# Interface swaps in a minibinder against translation initiation factor 1A

The starting design is an 88-residue helical minibinder modelled against translation initiation factor 1A of *Saccharolobus islandicus*. All structures are predictions, and the effect of each swap is inferred from them by calculation rather than measured.

Target sequence: MPKKDRAQEAPSRDVPKPEEGQTICVVKKMLGGDHLVVLCMDGKERLARIPGKIRKKMWMREGDVVLVGIWDFQPNRCDILYKYGNDEIKRLVNENIISREVIDQLRG

Starting design: QEEEDEAELRAGRELFRRRFPGVYRDYFGDGDDDPDAEETRRRLAGLSLDDFSPRELELMFLFYRHEGFLGYPALRRLFRRYAARRAQ

Modelled complex:
Amino acid sequence: MPKKDRAQEAPSRDVPKPEEGQTICVVKKMLGGDHLVVLCMDGKERLARIPGKIRKKMWMREGDVVLVGIWDFQPNRCDILYKYGNDEIKRLVNENIISREVIDQLRG
Amino acid sequence: QEEEDEAELRAGRELFRRRFPGVYRDYFGDGDDDPDAEETRRRLAGLSLDDFSPRELELMFLFYRHEGFLGYPALRRLFRRYAARRAQ
């Protein structure tokens, strides 16, 4: 009896999605230390900070798709909240959170 | 004037460090896990403007405006509420 393809039925249901004050961006430039430049789906470039708890656990590279929290009173700045893997990006596209076309445009 | 602003920012930073040590560690520490993460979340869930003096709120708000989003919706709600009260 063939094994069910369970991955298509129930992919991770805990993929983080943008909430109020959050958006999805692509890493454009590594500035060294705890900062990078991101280009976000609203078309804005932002200076991103990598919080201490993320810095130890995640490695950032140009082209990575990330969830960010936009600073309340300095909206040209944001904090990295999460880095999406390839399967998670497919989920975001399938759920119409961001289009593949937009991701490709942000990546340049 | 810039010296006065920097002193208030430092005071706000220190108040924030004392009042929210788990949050401060998460953002400004060496990236080690917070051993008291559930306690941190519990403390944040119970926040009210009445938990702080007016001067404490002003200084921490200055720091919050300077340091931005800290990944904790409860803090964002607290300082948004404070900002709305100030505007009245």

Residues belong to the binder unless labelled as the target's. On helix 2, D26 and Y27 meet target P51, G52, K53 and D79, and the following acidic loop pairs with target K56 and K57. Helix 4 sets F61, Y64 and R65 against target F73, and E67 against target R49. In the next loop, F69 lies against target G69, W71 and L81. From helix 5, R76 and R80 form salt bridges with target D72.

## Helix 4 and the loop facing the target's strands

Design 1, F69L/L70A, is predicted to bind more tightly than the start. L69 gives up the close contacts of the phenylalanine, while A70, replacing a loosely engaged leucine, settles against target G69 and D79 and hydrogen-bonds to that aspartate through its backbone. Y27 also gains contacts with target R49 and D79. The smaller residues may let the loop sit closer to the strands. This design becomes the template, the running best on which further swaps are made.

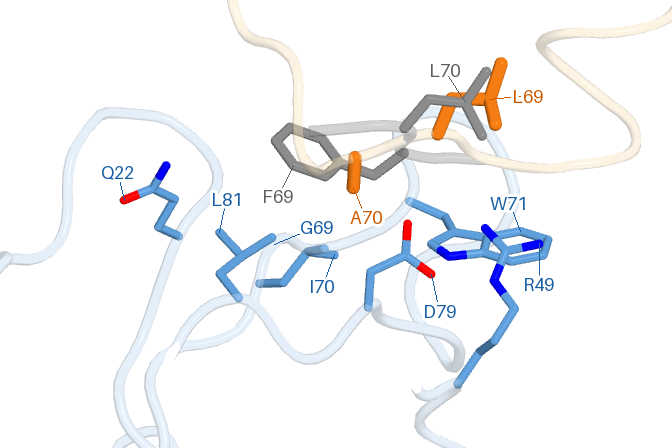
F69L/L70A near target R49, G69, W71, D79 and L81, with old side chains gray, new ones orange and target residues blue. Each close-up shows one of several predicted models, with close polar atoms joined by dashes; the discussion ignores those that don't recur across predictions.

Design 2, D26E/D33W/G68M, is strongly disfavored by the calculation. In the template, D26 engages target G52 and K53, D33 pairs with target K57, and G68 skims target R49, W71 and D79. The variant cannot be placed reliably, so lost charge pairing and crowding at position 68 are only possible explanations.

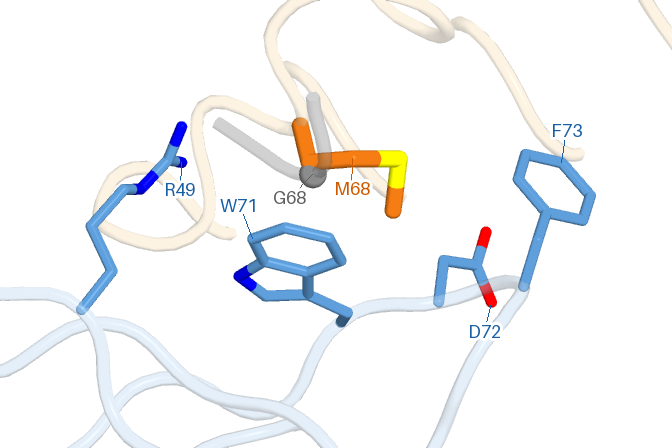
G68M beside target R49, W71, D72 and F73.

In design 3, H66L/Y72D is expected to reduce affinity. Position 66 on helix 4 only grazes target W71 and Q74 with either side chain, and loop position 72 loses a faint contact with target K53. These small differences do not explain the result.

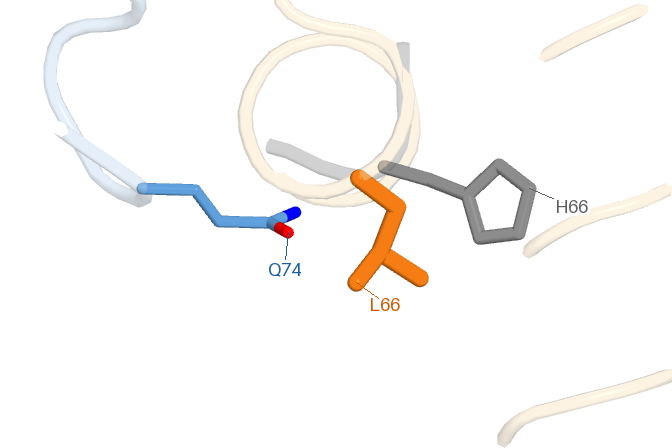
H66L beside target Q74.

With E67Y/A70G/G71A, design 4, the modelled interface deteriorates sharply. Backbone hydrogen bonds survive at positions 67 and 70, but tyrosine cannot form the salt bridge to target R49, and glycine lacks the methyl group to rest against target G69 and D79. A71 makes only glancing contacts, and helix 2 loses backbone bonds to target G52 and K53. Any of these losses could contribute.

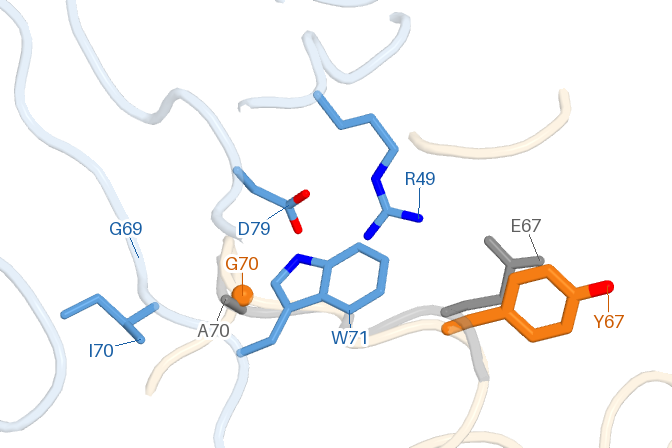
A70G and E67Y with target R49, G69, W71 and D79.

Design 5, E67Y/G68P/L69F, is predicted to bind more weakly than the template. Position 67 loses both its salt bridge and its backbone bond to target R49. P68 takes up a backbone bond to that arginine and leans on target W71, while F69 stays peripheral. The added packing apparently does not offset the lost charge pair or a stiffer loop.

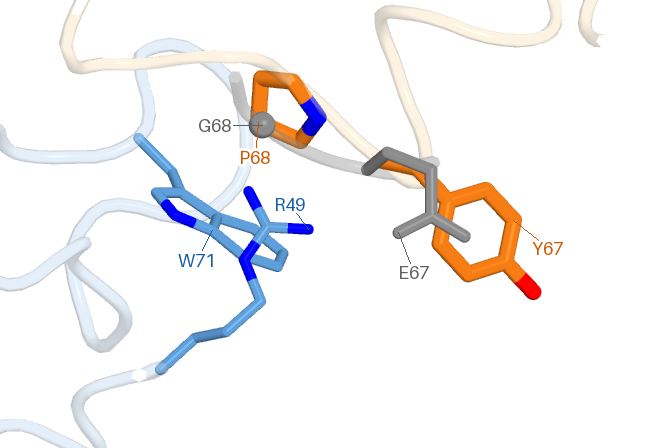
G68P and E67Y next to target R49 and W71.

Design 6, G22A/M60L/G71L, is favored by the calculation and becomes the template. Where G71 only brushes the strands, L71 reaches target P51, I54 and L81, a nonpolar patch well suited to leucine. Positions 22 and 60, on helices 2 and 4, make no lasting target contact before or after. L71 is thus the likeliest contributor, although the other swaps could act through the binder's fold.

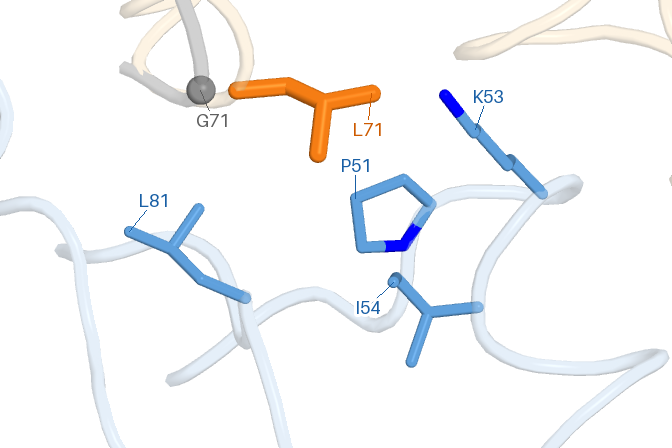
G71L among target P51, K53, I54 and L81.

In design 7, E67Q/G68P/A70L is expected to reduce affinity greatly. Neutral Q67 hydrogen-bonds to target R49 but forms no salt bridge. P68 and L70 both add packing against target W71, yet Y27 loses its backbone bond to target G52, and Y64 its hydrogen bond to target D72. A bulkier, more rigid loop may shift the neighboring helices.

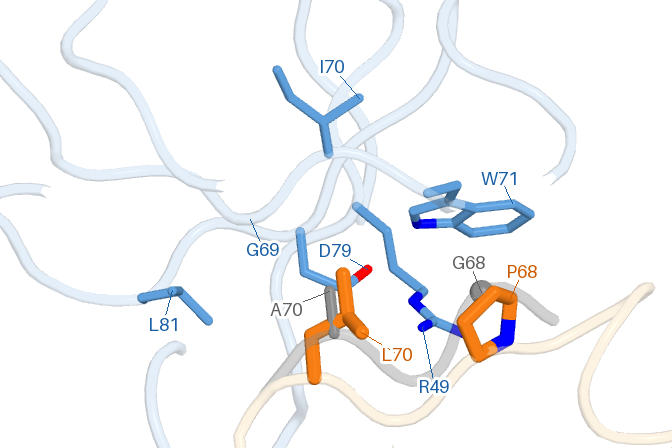
A70L and G68P with target R49, G69, W71 and D79.

The modelled interface deteriorates in design 8, F61M/R65L. Both new helix 4 side chains still touch target F73, but the aromatic pairing at position 61 is gone, as is the backbone bond from position 65 to target Q74. L71 also slips off target P51 and I54. Hydrophobicity alone seems insufficient for this pair of positions.

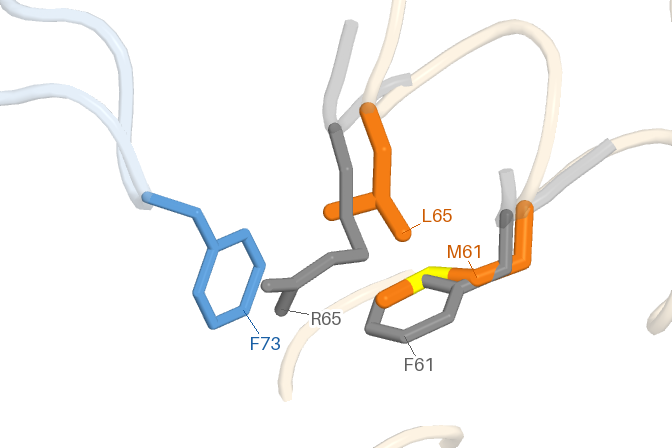
R65L and F61M against target F73.

## The acidic loop and the contacts around target R49

Design 9, E14R/G31D/A70G, is predicted to bind much more weakly. R14 on helix 1, like the glutamate before it, has no stable partner on the target. Loop position 31, previously marginal, gains a backbone bond to target K56 as D32 loses its salt bridge there. G70 keeps its backbone bond but loses the packing against target G69 and D79, as in design 4, which suggests that the alanine methyl matters.

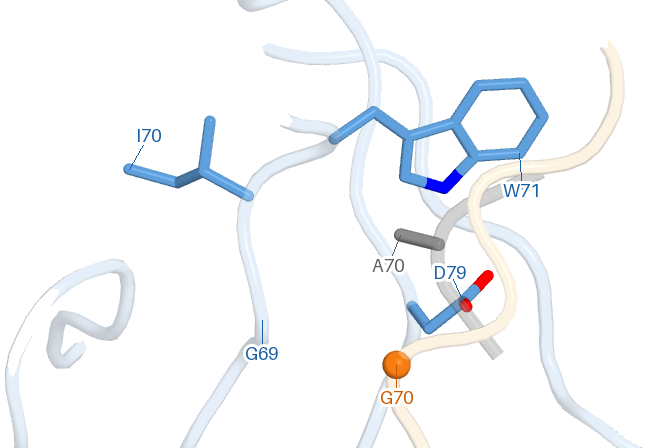
A70G facing target G69, I70, W71 and D79.

In design 10, E2P/G31D/A45E is expected to enhance affinity, and all three swaps enter the template. Positions 2 and 45, on helices 1 and 3, stay out of the interface, and D31 only grazes target K56. D32 loses its salt bridge to that lysine and L71 its contact with target I54, so the contacts do not explain the gain. Because G31D is tolerated here, it is less likely to account for design 9.

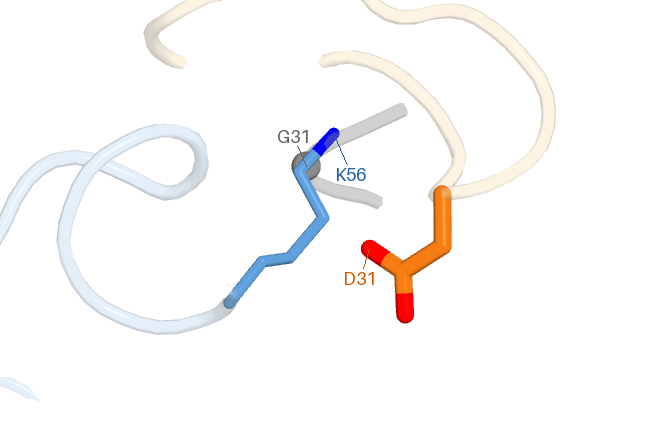
G31D near target K56, with the old binder superimposed on the new pose.

Design 11, E67Y/L69F, is disfavored relative to the new template. Y67 retains the backbone bond to target R49 without the salt bridge, and position 69 remains marginal. Y64 loses its bond to target D72, and L71 trades target P51 for target I54. The missing charge at position 67 is a plausible cause, shared with designs 4, 5 and 7.

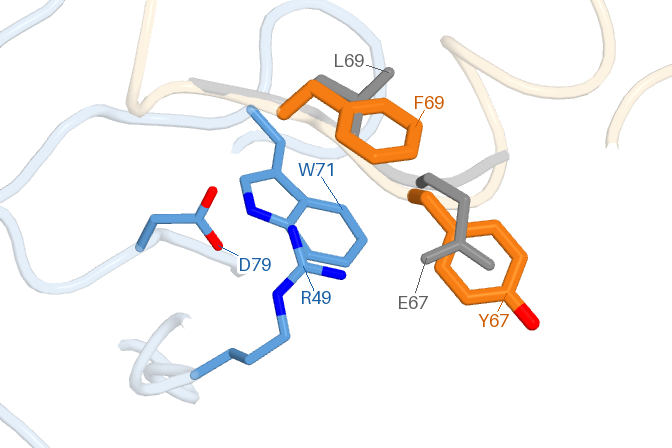
E67Y and L69F with target R49, W71 and D79.

## The flanking helices and their charged partners

Design 12, Y27I/Y64R/G68I, is strongly disfavored. In the template, Y27 lies against target R49, P51 and D79 and hydrogen-bonds to the aspartate, while Y64 bonds to target D72 and touches target F73. The swaps remove both aromatic rings and put a branched residue where glycine skims target W71. No trustworthy binding arrangement emerges, so the new contacts are unknown.

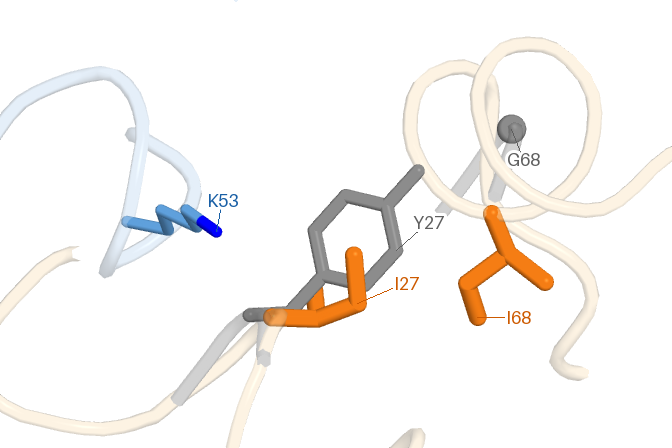
Y27I and G68I with target K53, the old binder overlaid on the new pose.

Design 13, D34E/A37E/L69F, leaves predicted affinity essentially unchanged, and the template is kept. E34 preserves the loop's salt bridge to target K57 and adds one to target K53, which E37 on helix 3 also pairs with. F69 again stays peripheral. Such probably exposed charge pairs may be worth little, or may be offset as Y64 loses its bond to target D72 and L71 leaves target P51.

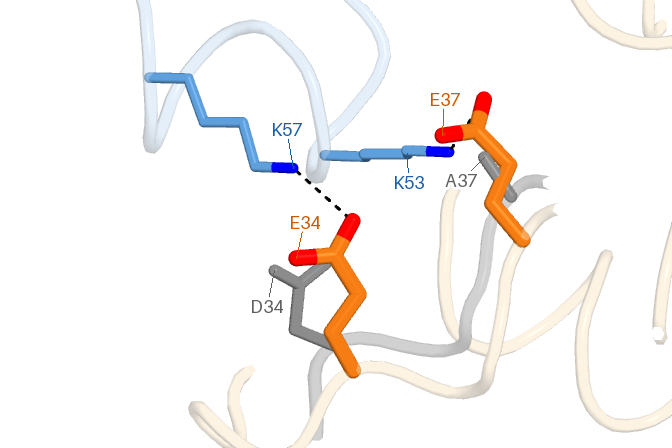
D34E and A37E near target K53 and K57.

Design 14, A37D/R76N/A83I, is predicted to bind more weakly. D37 gains a salt bridge to target K53 and I83 rests on target F73, where the alanines made little contact. On helix 5, however, the shorter, neutral N76 loses the arginine's salt bridge to target D72 and its packing against target E20. That loss, together with contacts shed by R65 and L71, probably outweighs the additions.

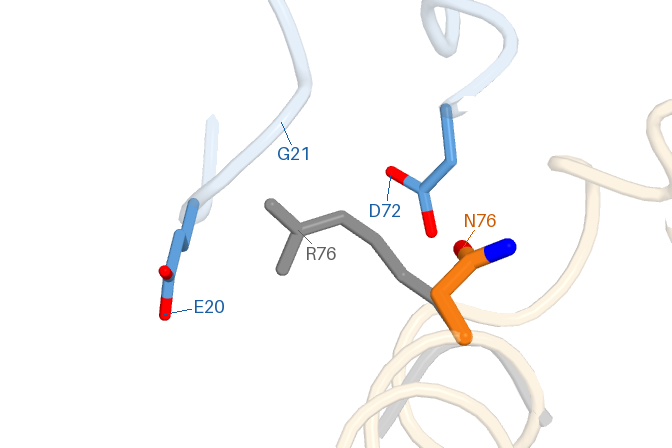
R76N opposite target E20, G21 and D72.

## The interface as a whole

Design 10 is the best overall. It carries F69L/L70A, G22A/M60L/G71L and E2P/G31D/A45E, has a confidently modelled interface, and is predicted to bind far more tightly than the start.

Final design: QPEEDEAELRAGRELFRRRFPAVYRDYFGDDDDDPDAEETRRRLEGLSLDDFSPRELELLFLFYRHEGLALYPALRRLFRRYAARRAQ

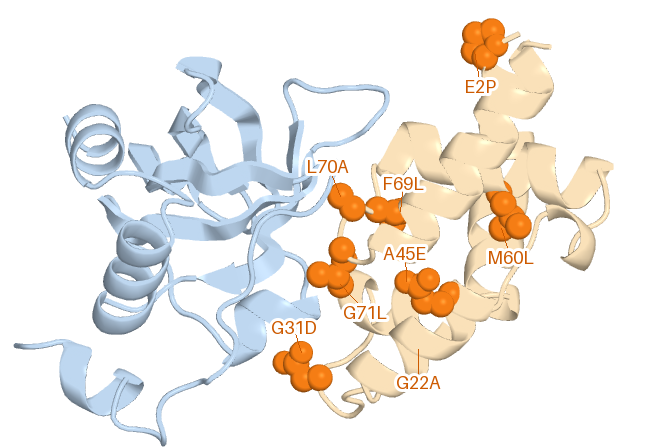
The final complex, with the target pale blue, the binder pale orange and side chains that differ from the start as orange spheres.

The predictions favor a loop fitted closely to the target's strands: an acid at position 67 for target R49, glycine at 68, alanine at 70 against target G69 and D79, and leucine at 71 toward target P51. Around this loop they favor D26 at target G52 and K53, tyrosines at 27 and 64 that both pack and hydrogen-bond, and F61 and R65 beside target F73. Arginines at 76 and 80 complement target D72, although R80 is never varied, and the acidic loop pairs with target K57.

The calculation disfavors designs that neutralize position 67 or 76, replace G68, shrink or enlarge A70, or remove the interface aromatics at 27, 61 and 64. Extra salt bridges to target K53 bring no evident predicted gain. Since every swap is tested alongside others, these preferences are inferences from combinations.